User: A lysine at the end of one target strand is met by a helix and a loop of the binder, which offer it a backbone hydrogen bond and a salt bridge. The target is an AtuA-like ferredoxin-fold domain-containing protein from Actinomycetes, and the binder is an 85-residue helical minibinder.

Target: MTVVTRRLWDIAHARAGDKGDSSILLLRTYPGEDFGTLVAVLTVARVAEHFQVPADAVSITPVPRLSALTLVVRGGLAGGVTRSPRVDPHGKTLSGHLLDLRVPWPVSDRHPDVEAS

Starting binder: SNMDIDELIEILAEVAEEFKEKLKKRDPDSPSDKDIKLMQAILILLMMIDELEDYIEENGGYNYISEEEYNFYIEIVEELIEEVQ

A model of the two together, with the target as the first chain:
Amino acid sequence: MTVVTRRLWDIAHARAGDKGDSSILLLRTYPGEDFGTLVAVLTVARVAEHFQVPADAVSITPVPRLSALTLVVRGGLAGGVTRSPRVDPHGKTLSGHLLDLRVPWPVSDRHPDVEAS
Amino acid sequence: SNMDIDELIEILAEVAEEFKEKLKKRDPDSPSDKDIKLMQAILILLMMIDELEDYIEENGGYNYISEEEYNFYIEIVEELIEEVQ
């Protein structure tokens, strides 16, 4: 088993929104990417460290039917609490920040297309 | 491939806008569980629209899918409507 470092940007696409001090994110694997692996490697600890929040401020809930993860991150907003809900433009702010997160990724010799950035 | 993707996108967008309006009318302070479910539903609907638009572009503007694929999207919409009740 070989483990490489991958950026979420190369594994999945994301959307995000916020209300109050909470960021709500959706992360869905591209076709051909292993959703089960994403679930295994994208831990609360990694997300909390990446957003610089305590672990108890992060929840991650799978939506397996859609090969998607929902994330709720409390306190991770730059610039403070919002009073109105916002839907973040795809790839421009909070979702882009999530997609910069790097994870260990097990790969087989038969699927050499995985690339660490 | 016999169901119109553009019509499906209109349905998804209309439901997403309806959920956005519901969310705007709710208490602006810390989000409740229902606020989170509404936002999650909105994000799912928008992501499905993104993917359908990508499908059309990747297939040279071809904007039809099978009835089975169409029904999958509609089933998701129905589940999201139920979840945000």
């Amino acid at each position: 088993m070989t483990v490489v470092t991958r950026r979420l940007w190369d594994i999945a696409h994301a959307r995000a929104g916020d209300k109050g001090d909470s960021s709500i994110l959706l992360l869905r694997t591209y076709p051909g990417e292993d959703f089960g692996t994403l679930v295994a490697v994208l831990t609360v600890a990694r997300v909390a460290e990446h957003f610089q929040v305590p672990a108890d401020a992060v929840s991650i809930t799978p939506v397996p039917r859609l090969s998607a993860l929902t994330l709720v991150v409390r306190g991770g907003l730059a610039g403070g609490v919002t009073r109105s809900p916002r839907v973040d433009p795809h790839g421009k702010t909070l979702s882009g920040h999530l997609l910069d997160l790097r994870v260990p990724w097990p790969v087989s010799d038969r699927h050499p297309d995985v690339e660490a950035s | 491939s016999n169901m119109d993707i553009d019509e499906l996108i209109e349905i998804l967008a209309e439901v997403a806008e309806e959920f956005k309006e519901k969310l705007k009318k709710r208490d602006p302070d810390s989000p409740s569980d229902k606020d989170i479910k509404l936002m999650q539903a909105i994000l799912i609907l928008l992501m499905m629209i993104d993917e359908l638009e990508d499908y059309i572009e990747e297939n040279g503007g071809y904007n039809y899918i099978s009835e089975e694929e169409y029904n999958f999207y509609i089933e998701i919409v129905e589940e999201l409507i139920e979840e945000v009740q």

How is each replacement in the binder judged?

Expert: Nothing is measured in a lab: the structures are modelled, and every effect is judged from the predicted interface. Each variant is compared with the baseline, the best design so far.

User: Binder M47, in helix 2, lies against target H13, A14, R15, L26 and R28. What does M47W do?

Expert: The variant is expected to be a much weaker binder. Tryptophan keeps only target L26 and R28, and binder E51 loses its packing against H13 and R28. The rigid ring is probably too bulky here.

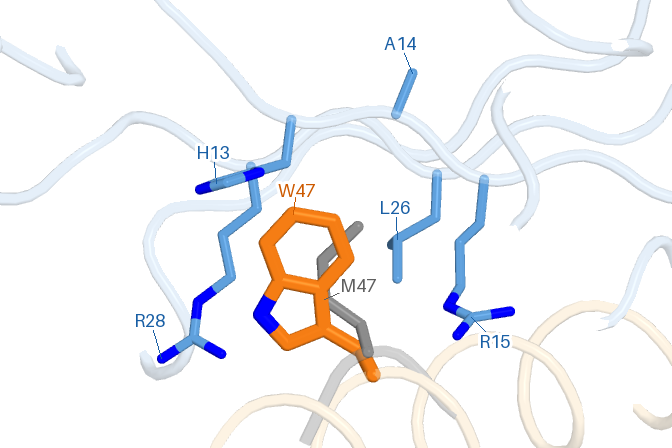
M47W beside target H13, A14, R15, L26 and R28, with the old side chain gray, the new one orange and the target's residues blue. Each close-up shows one of several predicted models, with close polar atoms joined by dashes; the text counts only contacts that most of the models share.

User: One turn along, E51 hydrogen-bonds to target H13 and forms a salt bridge with R28. What about E51I?

Expert: It comes out ahead in the prediction and becomes the baseline. Isoleucine gives up both polar bonds but still rests against target R28. Binder M39 gains target V87 and M48 gains L66, while Q40, I44 and M47 lose some contact. A nonpolar side chain may suit the hydrocarbon stem of R28, and exposed salt bridges often contribute little because water competes for them.

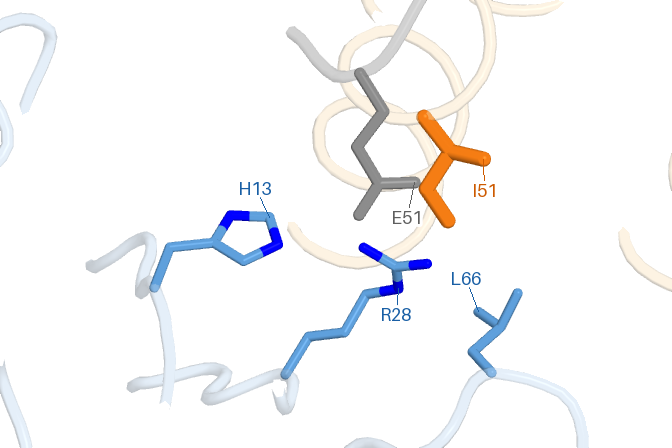
E51I with target H13, R28 and L66.

User: In helix 3, F72 covers target R65 and L66. How does F72I fare?

Expert: The calculation shows no clear difference. Isoleucine only grazes R65, while binder M39 and I42 pick up target P85 and V87. The aromatic ring seems dispensable.

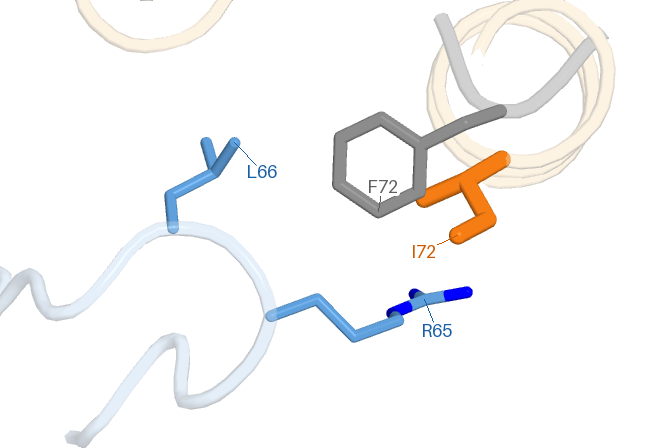
F72I with target R65 and L66.

User: I51 now leans on target R28. And I51M?

Expert: It is about level in the prediction, so isoleucine stays. Methionine reaches target L66 as well as R28, suggesting that either nonpolar shape serves.

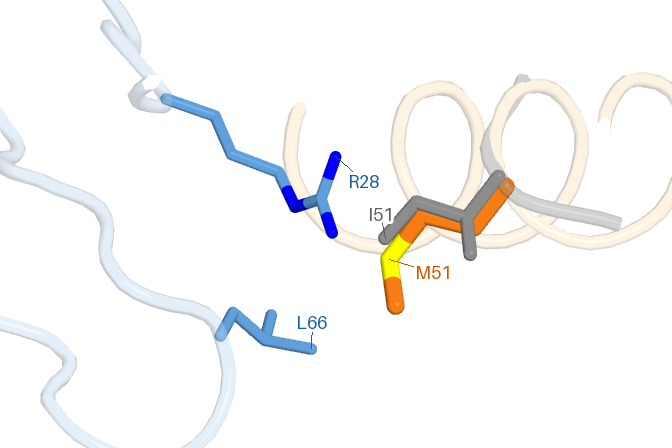
I51M with target R28 and L66.

User: L43, midway along helix 2, sits on target R15, A16, I24, L25 and L26. What happens with L43M?

Expert: The calculation strongly disfavors it. Methionine loses target L25, and contacts shift farther away: binder L23 leaves P85, P28 leaves R83, and the backbone bond to target K19 passes from D27 to L23. Leucine's branched shape probably seats the helix on these strands in a way a linear side chain cannot.

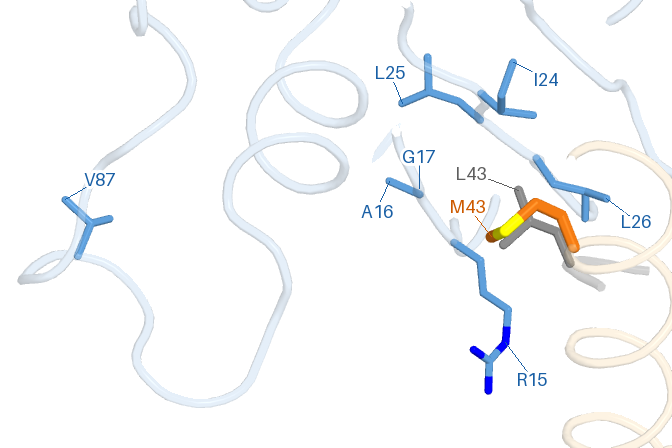
L43M with target R15, A16, G17, I24, L25, L26 and V87.

User: K20, in helix 1, only brushes target V87. What does K20M change?

Expert: Predicted binding hardly moves. Methionine settles against target P85 and V87, but this patch may be too peripheral to matter much.

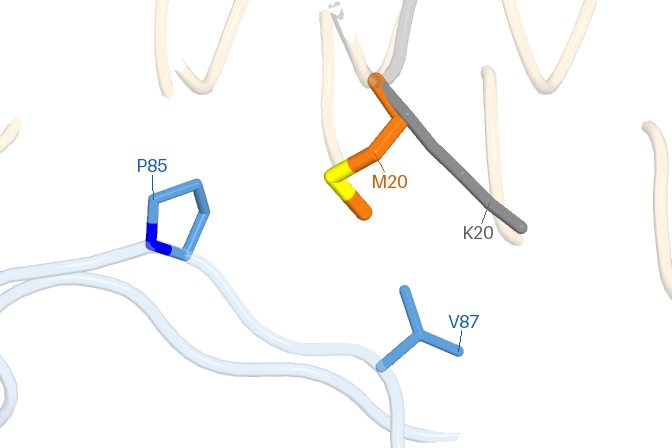
K20M with target P85 and V87.

User: In this baseline, M47 touches target H13, A14, L26 and R28. What about M47G?

Expert: It is neither favored nor disfavored. Glycine makes only faint contact with target R15, L26 and R28. Binder L43 and I44 lose L26, while I36, I44 and I51 gain I24, T70 and L66, respectively. Position 47 apparently tolerates empty space better than excess bulk.

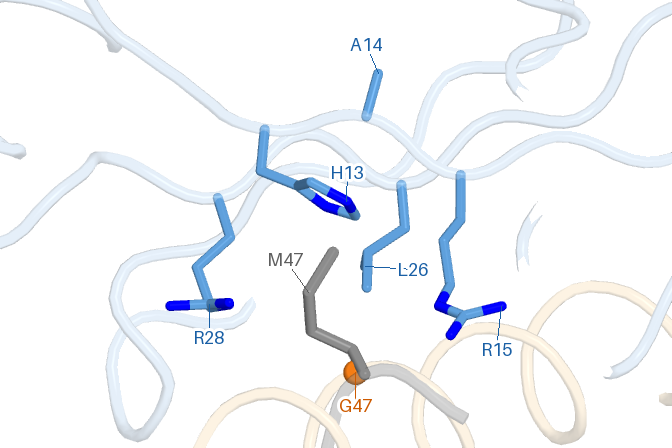
M47G with target H13, A14, R15, L26 and R28.

User: L23, in helix 1, rests against target K19 and P85. How does L23S compare?

Expert: The variant is an equally good predicted binder, or nearly so. Serine hydrogen-bonds to K19 through side chain and backbone, and binder D29 gains a backbone bond with target D21. Binder D27 loses its bond to K19, so gains and losses may cancel.

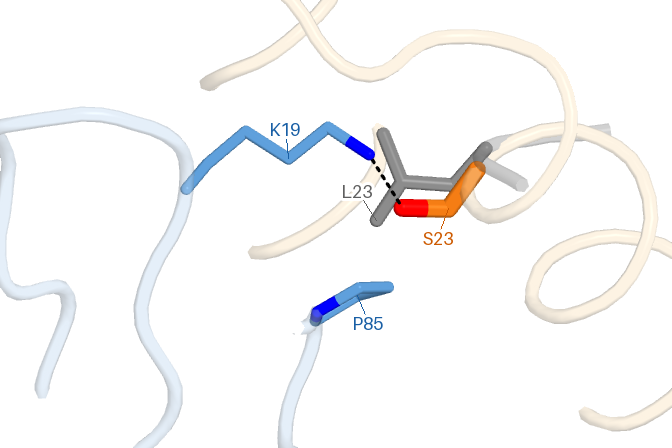
L23S with target K19 and P85.

User: M39, in helix 2, lies over target G17, I24 and V87. What does M39R do?

Expert: It falls far behind in the prediction. Arginine keeps target I24 and forms a salt bridge with D21, but leaves G17 and V87. The binder shifts, losing the L23 contact with target P85, the P28 contact with R83 and the D27 bond to K19. A charge likely fits this largely nonpolar spot poorly, even with a partner nearby.

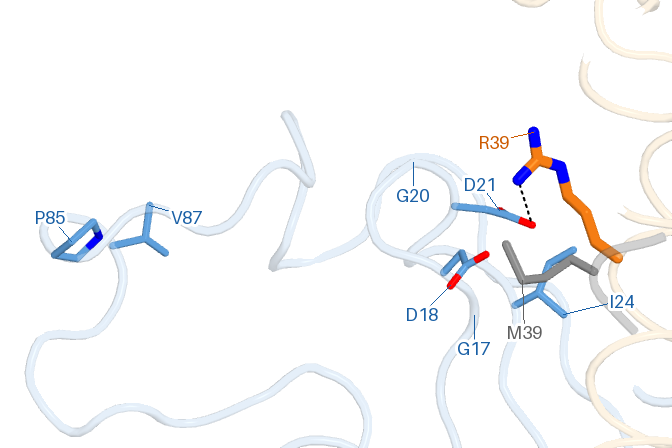
M39R with target G17, D18, G20, D21, I24, P85 and V87.

User: I76, in helix 3, touches target L66. And I76M?

Expert: Expected binding is essentially unchanged. Methionine adds target R65, and binder E75 forms a salt bridge with that arginine. Extra contact at this edge seems to count for little.

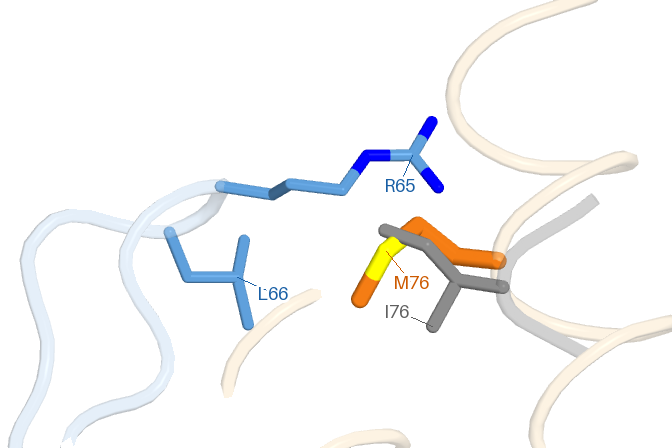
I76M with target R65 and L66.

User: Back at I51, against target R28, what comes of I51H?

Expert: This is a poorer predicted binder. Histidine touches R28 and hydrogen-bonds to it, while binder M47 loses target A14. With glutamate and histidine both trailing isoleucine, and methionine level, the position appears to prefer nonpolar side chains.

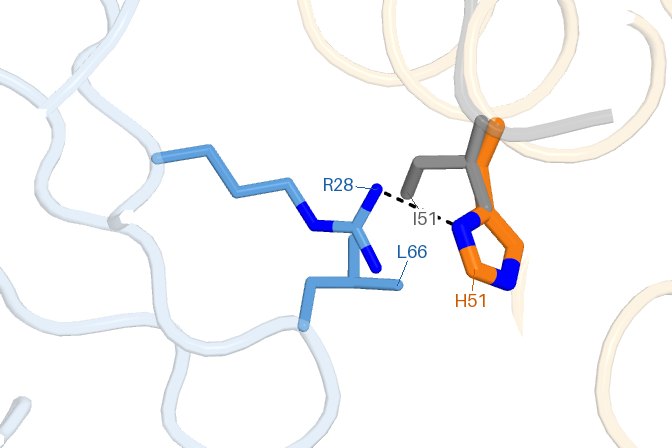
I51H with target R28 and L66.

User: P31, in the loop before helix 2, sits against target K19. What about P31D?

Expert: The calculation favors it, and it is carried forward in the baseline alongside E51I. Aspartate hydrogen-bonds to target S22 and meets R74 with a salt bridge and a backbone bond. Binder S30 gains a backbone bond to K19, and I36 reaches I24. Removing proline's ring may let the loop settle better, so the gain need not come from the charge.

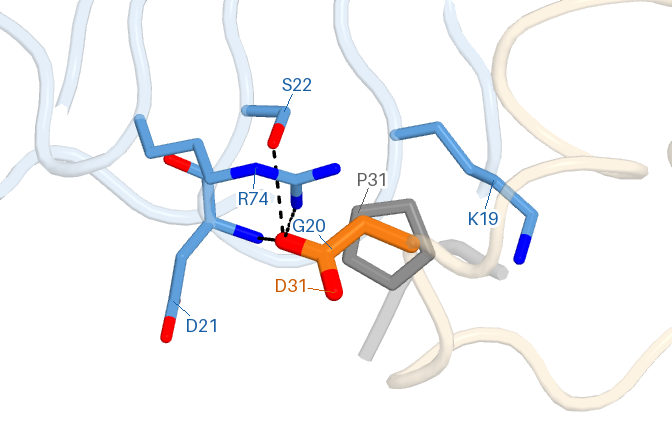
P31D with target K19, G20, D21, S22 and R74.

User: S30 now bonds to target K19 through its backbone. How does S30I do?

Expert: The prediction puts it on a par with the baseline. The bond to K19 persists, as suits an interaction that needs no particular side chain.

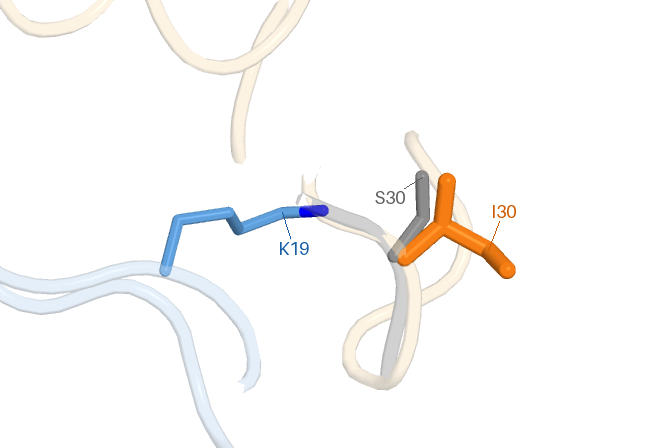
S30I with target K19.

User: And S30A, at that same backbone contact with target K19?

Expert: There is no appreciable predicted change. Alanine keeps the bond, though binder M39 loses target V87. The serine hydroxyl appears unnecessary.

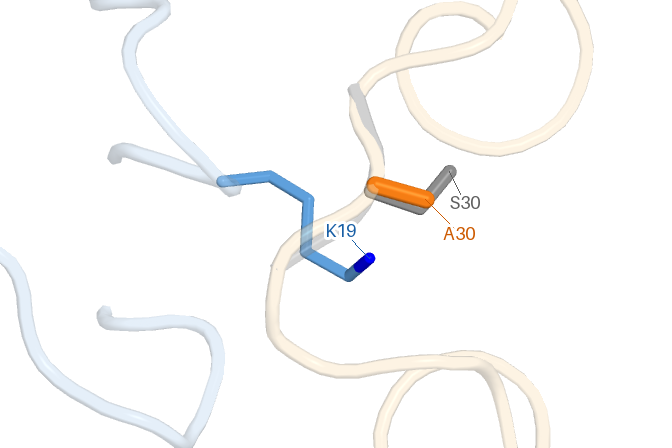
S30A with target K19.

User: D31 engages target S22 and R74. What does D31G do?

Expert: It ties with the baseline in the calculation. Glycine loses both partners and just skims target K19, while binder I36 leaves I24. The aspartate's bonds therefore seem a doubtful explanation for its advantage over proline.

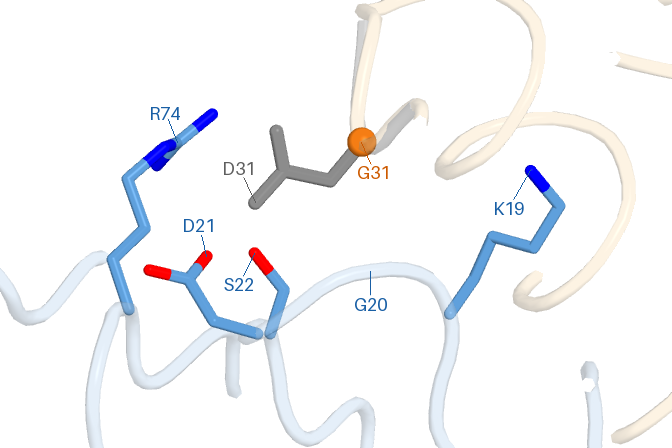
D31G with target K19, G20, D21, S22 and R74.

User: What if D31L replaces that partner of target S22 and R74?

Expert: The variant is expected to bind about as well. Leucine turns to target K19, which binder M39 also gains and L23 loses. With such different residues performing alike, leaving proline behind is probably what matters. Aspartate stays.

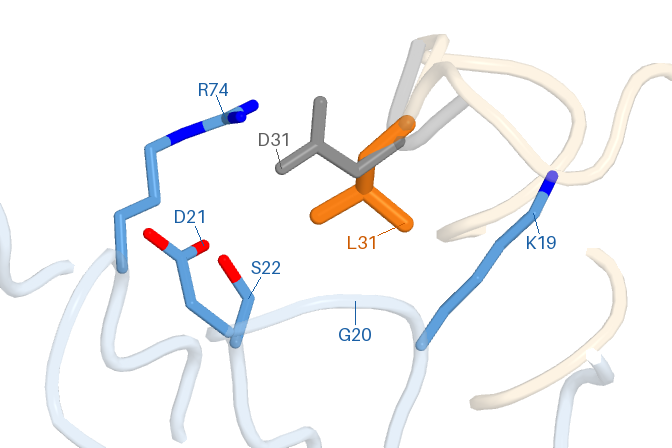
D31L with target K19, G20, D21, S22 and R74.

User: D33, early in helix 2, has no lasting contact with the target. And D33E?

Expert: The predicted effect is negligible. Glutamate finds no steady partner either, though binder I76 gains target R65. This side chain seems to contribute little to the interface.

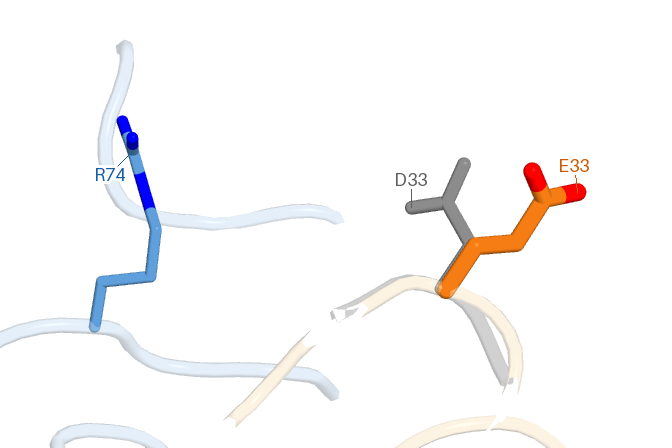
D33E with target R74.

User: L43 still sits on target R15, A16, I24, L25 and L26. How does L43Q fare?

Expert: It is expected to be a weaker binder. Glutamine hydrogen-bonds to the backbone of target I24 and keeps I24, L25 and L26, but loses R15 and A16. Binder L23, M39 and M47 also lose contacts, although D33 gains a salt bridge with target R74. Like methionine, glutamine probably fails to reproduce leucine's fit, and it brings a polar group into a greasy patch.

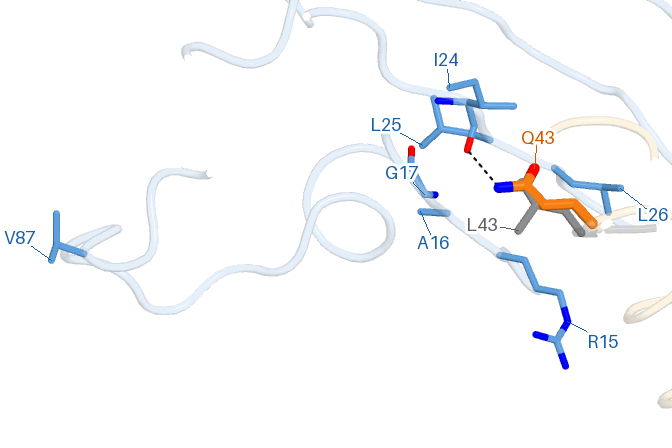
L43Q with target R15, A16, G17, I24, L25, L26 and V87.

User: Loop residue D27 makes a backbone bond to target K19. What about D27V?

Expert: The calculation rates the two about equally. Valine preserves the bond, presumably because only the main chain is involved.

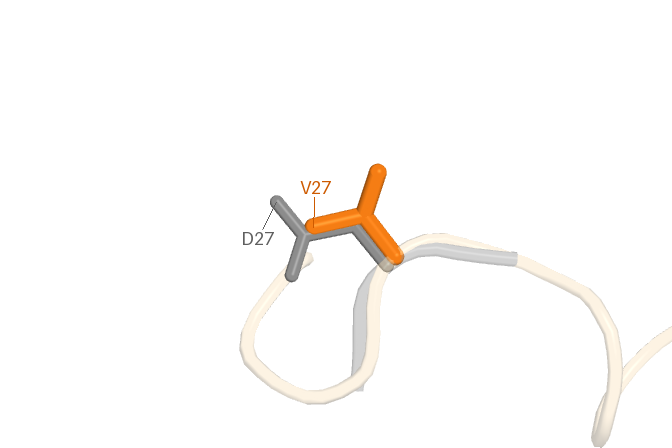
D27V, with no target residue close enough to be drawn.

User: Which design is best overall?

Expert: It is the one carrying E51I+P31D, a far better predicted binder than the start, with a confidently modelled interface.

Final binder: SNMDIDELIEILAEVAEEFKEKLKKRDPDSDSDKDIKLMQAILILLMMIDILEDYIEENGGYNYISEEEYNFYIEIVEELIEEVQ

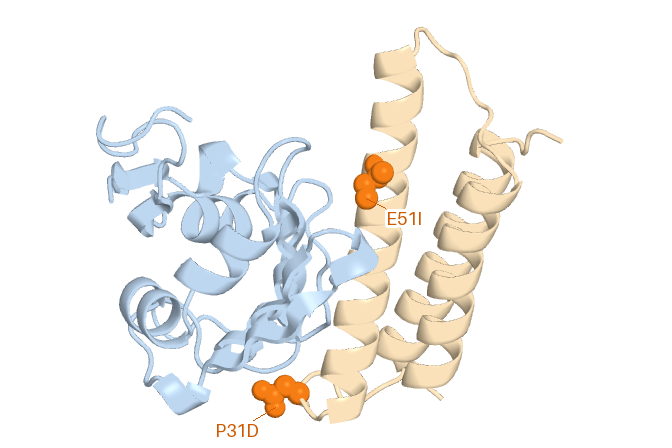
The final complex, with the target pale blue, the binder pale orange and the side chains that differ from the start as orange spheres.

User: What does this target want from a binder?

Expert: The predictions favor a nonpolar helix face laid across the target's strands. Binder L43 appears central, with its branched side chain on target R15, A16, I24, L25 and L26. M39 supplies an uncharged contact over target G17, I24 and V87. Position 47 accepts methionine or glycine, and position 51 does best with isoleucine or methionine against target R28.

Around target K19, the predictions favor a loop that offers backbone hydrogen bonds, with aspartate, glycine or leucine at binder position 31. Side chains at 20, 23, 27, 30, 33, 72 and 76 tolerate the replacements tried. Binder D29, D35, D50 and E79 form salt bridges with target R83, K19, R15 and R65, respectively, but no variant tests their value.

The calculations argue against methionine or glutamine at binder position 43, arginine at 39, tryptophan at 47, glutamate or histidine at 51, and proline at 31. On this surface, a new hydrogen bond or salt bridge does not appear to make up for a poorer nonpolar fit.